# Minibinder replacements against Hymenobacter arsenate reductase

Target, arsenate reductase from Hymenobacter: MKAEMKILVLCTGNSCRSQMLHGYLQQLIPAAQVYSAGVETHGLNPRAVQVMAEDGVDISRHTSNLATEYAAVPFDYVLTVCDHARETCPVLPGAATARRLHHSFPDPAQATGSEADILEAFRATRNQIRAYATDFSRTYRPQPGHTAA

Starting binder: NSRLLKAFNMTFRGNELEVLVFEDAILFFVMYRLESGRIDQGKARISKLKYLREIEKAKTDEEIREILERTLRENEREIFEAARRDFERSQR

This is the structural model for those sequences.
Amino acid sequence: MKAEMKILVLCTGNSCRSQMLHGYLQQLIPAAQVYSAGVETHGLNPRAVQVMAEDGVDISRHTSNLATEYAAVPFDYVLTVCDHARETCPVLPGAATARRLHHSFPDPAQATGSEADILEAFRATRNQIRAYATDFSRTYRPQPGHTAA
Amino acid sequence: NSRLLKAFNMTFRGNELEVLVFEDAILFFVMYRLESGRIDQGKARISKLKYLREIEKAKTDEEIREILERTLRENEREIFEAARRDFERSQR
């Protein structure tokens, strides 16, 4: 049985952006094991669940988890999605050899205005994350060692 | 993948909730205001078929809201204890 590619997605609270990217990556790379976590835990945001469901991705069973819960997992990739998470993430021994990527997305939880305005901010961030996830899935492949002779 | 059918903002006995109705479940997100002013949420999931069947038969959003209010009344302990546990997990 081939080893599965293991991906960790990090943001501050593991409530919105990392949850959205988690959902898309798991859909786009079904063979991968995708995890998401935060340096804090703020709970799964219902607006993130709503806008992801609008695009056919069900994250309703996700939880908000601390990065340290996954300290021993041998990650191939660590993706940080906000500057605070990149700057403050504790050392994870299992991620010592992981390839690290960073892309800061707008924080939709900071949006103000009507309910419609807030949902549009969630959709806008979701769309950027979907585009990033799509590009990642086309660029990075599981099991890079399988092709080495 | 379950499809999202409707979303509601509701108040129940002084609690603010966002409720997401999927084909196979109702998700109740209970809002908790922290001392910092941030609002975090706790999630409870109800998959009881009787409520899902009633929602499927409903013709208006108001009928669905009435079903959701009854679901909250009839399952108050289960929903609020599950949401509280989920919220408290995030505070550790």

All structures and binding effects here are computed, not measured, and reflect how a predictive model judges each interface.

## 1. N1->D

With binder replacement N1->D, the candidate is predicted to bind much more weakly than the starting design, which remains the reference. Loop residue N1 hydrogen-bonds to the target's G56 backbone and rests against its D58. The candidate cannot be placed reliably, perhaps because the new carboxylate repels D58.

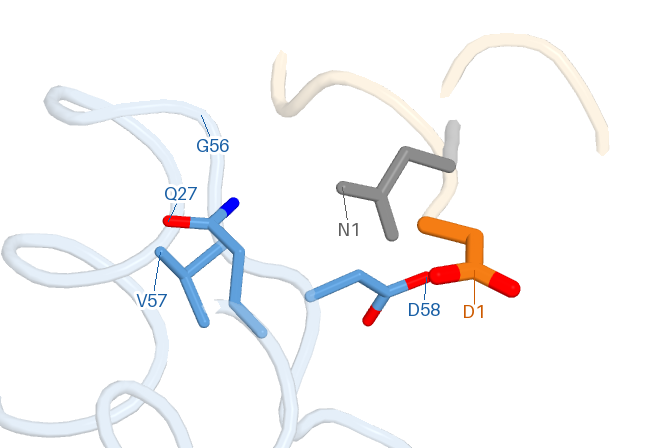
N1->D overlaid on the reference pose near target G56, V57 and D58, with the old side chain gray, the new one orange and target residues blue. These views use one predicted model apiece and draw its polar contacts as dashes; the text follows the consensus of the predictions, so the two can differ.

## 2. L4->Y and L27->F

For L4->Y with L27->F, the predicted effect is strongly negative. In the reference, loop residue L4 lies against target Q50 and A53, and strand residue L27 against target S60. No dependable binding mode emerges. Either aromatic ring may be too bulky for its site.

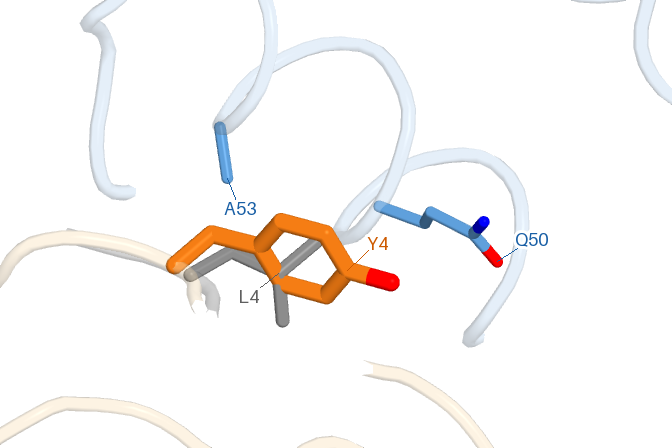
L4->Y overlaid on the reference pose beside target Q50 and A53.

## 3. F22->L and R38->K

Combining F22->L and R38->K sharply reduces predicted binding. The binder's F22, on the second strand, covers target V49 and A53, while R38, on the fourth, meets target H42. The candidate's placement is uncertain. Both replacements remove a flat group, which may matter for covering these surfaces.

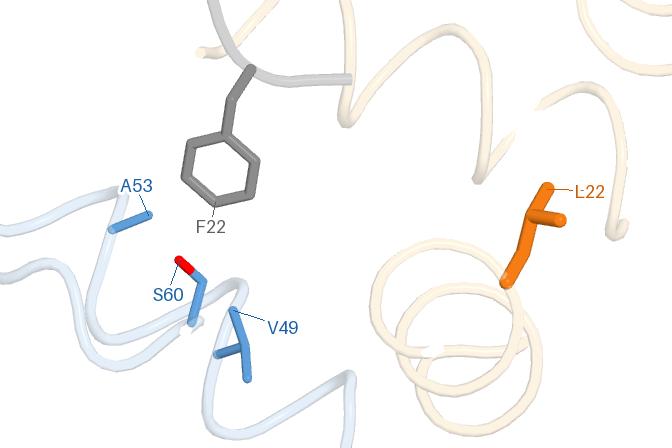
F22->L overlaid on the reference pose near target V49, A53 and S60.

## 4. S2->H

S2->H leaves predicted binding essentially unchanged and is not kept. Loop residue S2 only grazes target D58, whereas histidine leans against it and hydrogen-bonds to both D58 and target S60. Binder N1 meanwhile loses its bond to the target's G56 backbone, so gains and losses may cancel.

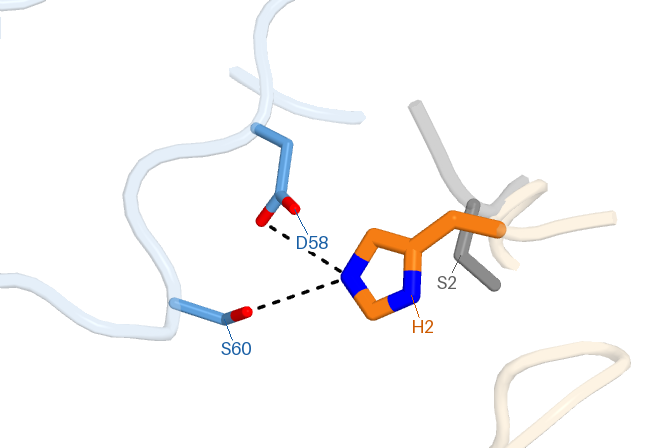
S2->H with target D58 and S60.

## 5. L20->S and R89->N

The candidate carrying L20->S and R89->N is predicted to bind far more weakly. Strand residue L20 sits against target V49 and Q50, while R89, in the second helix, just brushes target T41 and T63. The model finds no reliable arrangement. Losing leucine's nonpolar surface is a plausible cause, although R89->N may contribute.

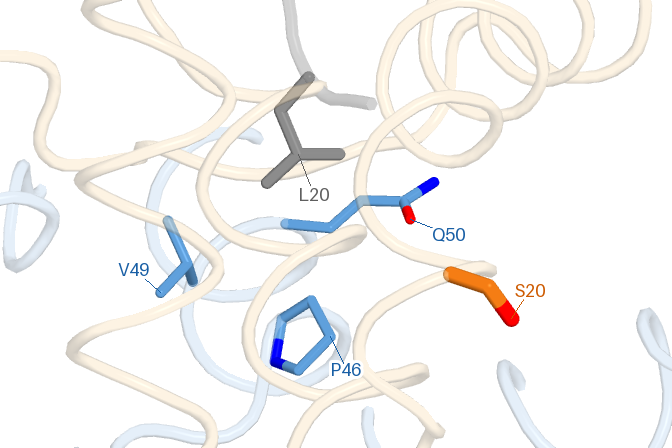
L20->S overlaid on the reference pose near target P46, V49 and Q50.

## 6. K50->E

K50->E improves predicted binding, and this candidate becomes the reference. Neither side chain at this position in the binder's first helix touches the target consistently. Elsewhere, binder L20 gains contact with target P46, and binder N1 loses its bond to target G56. The charge reversal may act indirectly; the contacts offer no clear explanation.

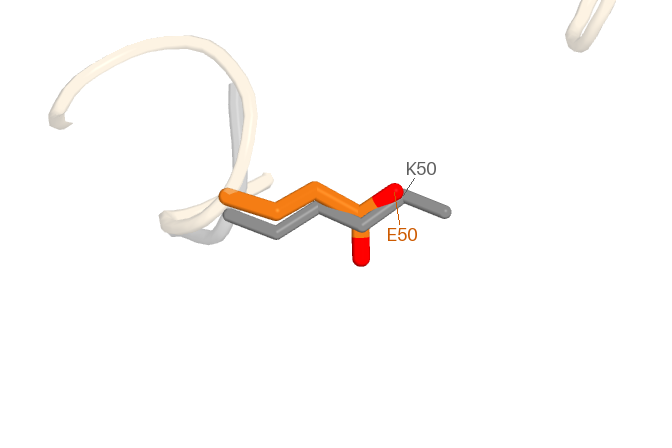
K50->E, with no target residue near enough to be drawn.

## 7. L27->M and R89->Y

Predicted binding is greatly reduced by L27->M together with R89->Y. Binder L27 contacts target S60. In the current reference, binder R89 hydrogen-bonds to the target's S64 backbone and N65 and forms a salt bridge with its E69. The candidate has no well-defined position. Uncharged tyrosine cannot reproduce that bridge, but methionine may share responsibility.

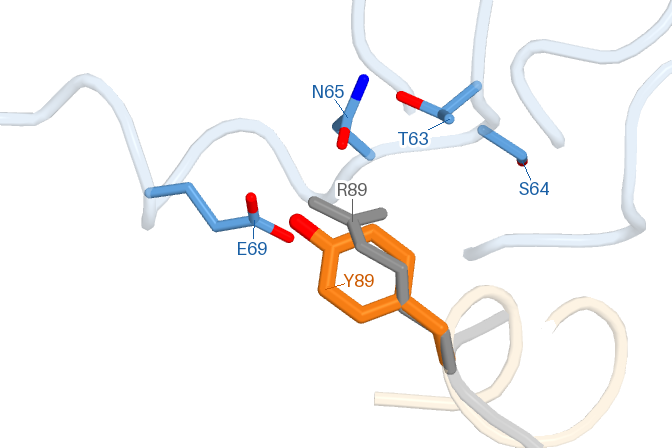
R89->Y overlaid on the reference pose near target T63, S64, N65 and E69.

## 8. F29->I and R38->S

The predicted effect of F29->I with R38->S is negative. In the reference, strand residue F29 touches target L44 and P46, and R38 touches target H42. The candidate docks differently: I29 has no consistent partner, and S38 hydrogen-bonds to target H103. The smaller side chains may together fail to hold the original site.

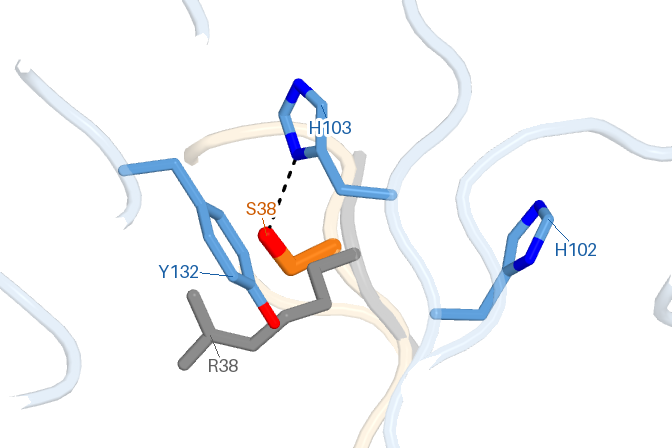
R38->S near target H102, H103 and Y132, with the reference binder overlaid on the candidate's pose.

## 9. E18->Q and K43->R

With E18->Q and K43->R, the candidate is predicted to bind more tightly and becomes the reference. Binder E18, on the second strand, touches target P46 and R47 but lies near the like-charged target E115. Glutamine keeps the P46 contact and probably relieves that repulsion. On the fourth strand, arginine preserves lysine's hydrogen bonds to the target's S60 and H62 backbone. Binder R89 loses its salt bridge with target E69. Neither replacement can be credited alone.

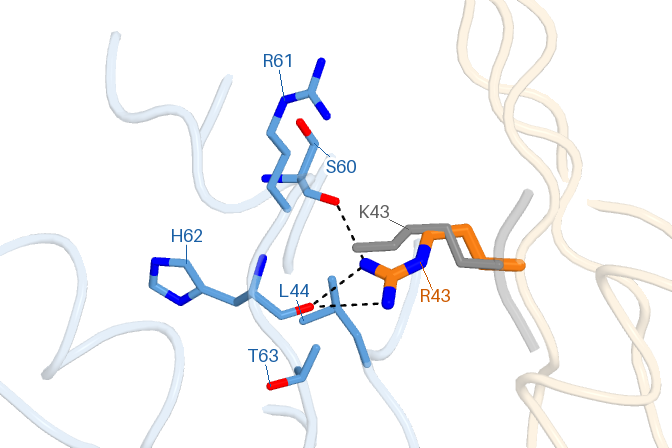
K43->R with target L44 and S60 through T63.

## 10. Q18->F and R45->W

Predicted binding stays about level with Q18->F and R45->W, so the reference stands. Phenylalanine extends the binder's contact from target P46 to R47 and Q50. On the fourth strand, tryptophan removes a positive charge beside target R61 and lies against both R61 and target S60. However, binder F22 loses target V49 and A53, which may offset these gains.

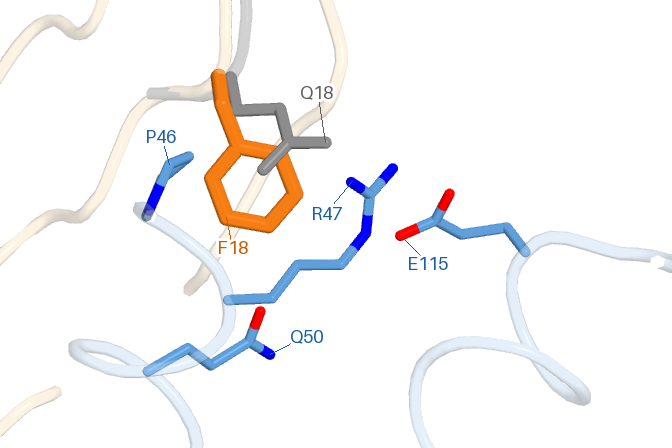
Q18->F with target P46, R47, Q50 and E115.

## 11. R38->K and R43->K

R38->K plus R43->K has a strongly negative predicted effect. Binder K38 trades contact with target H42 for a salt bridge to target E40, and K43 retains the bonds to the target's S60 and H62 backbone. Binder D40 and Q41 even gain hydrogen bonds to H42, so the contacts do not readily explain the decline. Both candidates containing R38->K fare poorly, which casts suspicion on it without isolating it.

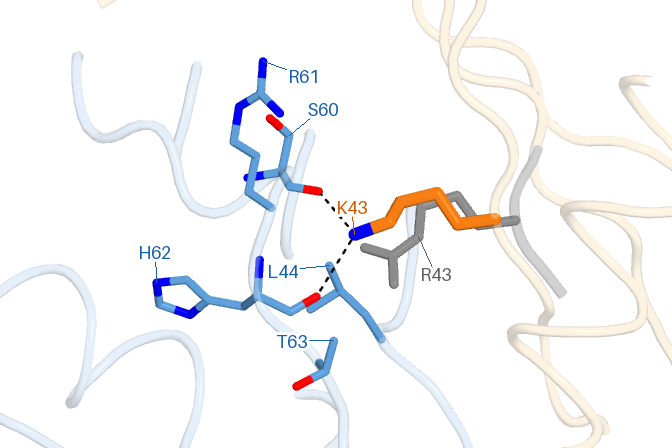
R43->K with target L44 and S60 through T63.

## 12. F29->W

F29->W makes no appreciable difference to predicted binding and is set aside. On the binder's third strand, phenylalanine contacts target P46, while tryptophan also reaches target L44 and V49. This nonpolar patch apparently accommodates a larger ring without rewarding it.

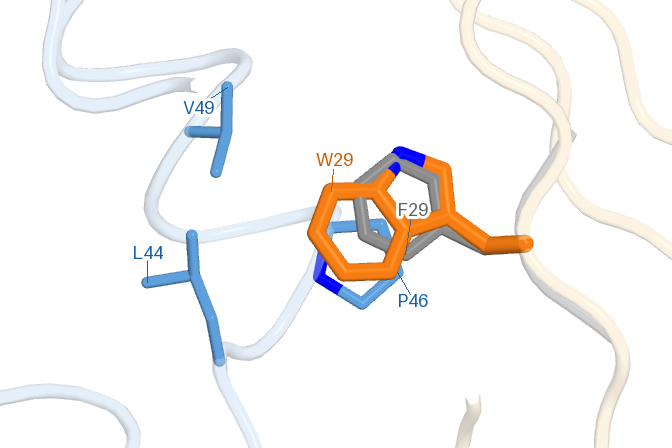
F29->W with target L44, P46 and V49.

## 13. L27->Y

The L27->Y candidate is predicted to bind much more weakly. Leucine now makes only marginal contact with target S60, whereas tyrosine presses against it and adds a hydrogen bond. Binder L20 loses target Q50, and binder R92 loses its salt bridge with target E69. The ring may shift the wider interface, consistent with the poor showing of the candidate containing F27.

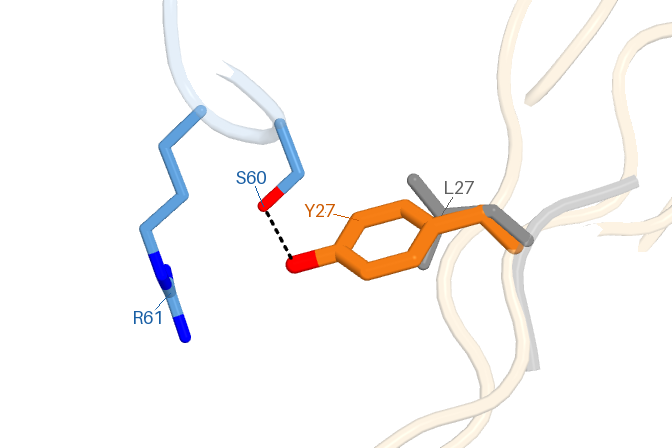
L27->Y with target S60 and R61.

## 14. Q18->N and L20->Y

Together, Q18->N and L20->Y reduce predicted binding severely. In the reference, binder Q18 meets target P46, and binder L20 meets target V49 and Q50. The candidate cannot be positioned with confidence. Candidates with either serine or tyrosine at position 20 fare badly, suggesting that leucine's size and nonpolar character suit it, though both carry a second replacement.

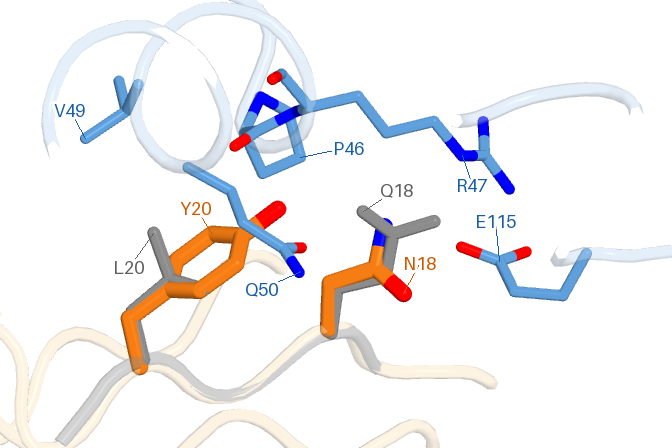
L20->Y and Q18->N overlaid on the reference pose near target P46, R47, V49, Q50 and E115.

## 15. R43->Y and S90->Y

With R43->Y and S90->Y, predicted binding is roughly unchanged, and neither is retained. Binder Y43 keeps the bond to the target's S60 backbone but loses that to H62. In the second helix, Y90 preserves serine's contact and backbone hydrogen bond with target T41 and also reaches target G43, T63 and S64. Binder Q41 and R45 gain hydrogen bonds to the target's L44 backbone and S60, respectively. These additions may merely compensate for losing arginine.

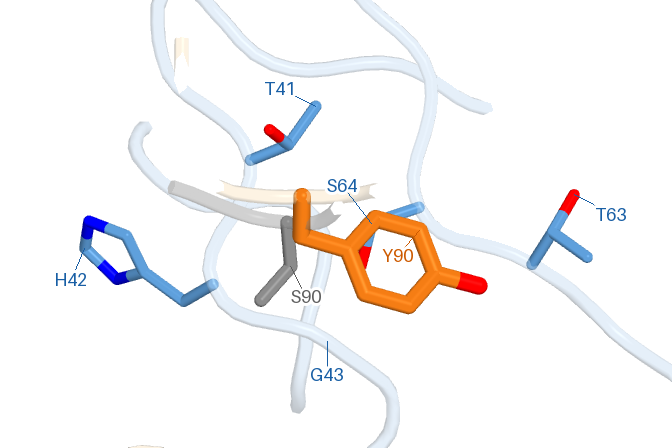
S90->Y with target T41, H42, G43, T63 and S64.

## 16. Q18->S and Q91->R

The predicted effect of Q18->S with Q91->R is positive, and the candidate becomes the reference. Binder S18 contacts target P46 as glutamine does. In the second helix, R91 only skims target T41, like Q91 before it. These unchanged contacts explain neither the gain nor which replacement supplies it.

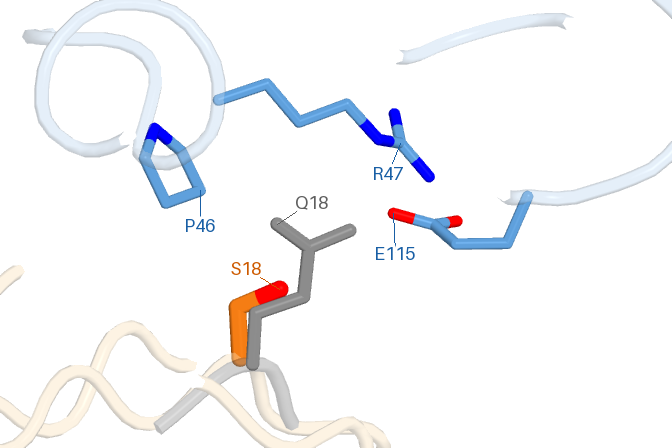
Q18->S with target P46, R47 and E115.

## Final design and target preferences

Candidate 16 is the best overall. It carries E18->S, K43->R, K50->E and Q91->R relative to the start and is predicted to bind much more tightly, with a confidently modelled interface.

Final binder: NSRLLKAFNMTFRGNELSVLVFEDAILFFVMYRLESGRIDQGRARISKLEYLREIEKAKTDEEIREILERTLRENEREIFEAARRDFERSRR

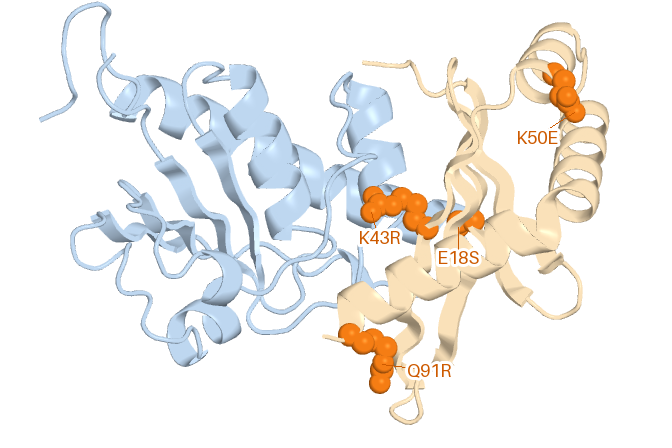
The final complex, with the target pale blue, the binder pale orange and side chains differing from the start as orange spheres.

The predictions favor nonpolar coverage of the target's P46, V49, Q50 and A53 by binder L4, L20, F22 and F29, with tryptophan tolerated at 29. Binder position 18 appears to suit a neutral residue such as serine near target E115, and position 27 suits leucine beside target S60.

Along the target's loops, the favored binder has R38 and D40 against H42, R43 bonding to the S60 and H62 backbone, and S90 against T41. Binder R89 bonds to target S64 and N65 and joins binder R92 in pairing with target E69. Glutamate is preferred to lysine at binder position 50, despite making no steady contact.

The predictions argue against aspartate at binder position 1 and tyrosine at 27. Less certainly, because the evidence comes from paired replacements, they discourage shrinking F22 or F29 and replacing L4, L20, R38 or R89. Extra contacts alone do not ensure tighter predicted binding, particularly when existing ones are lost.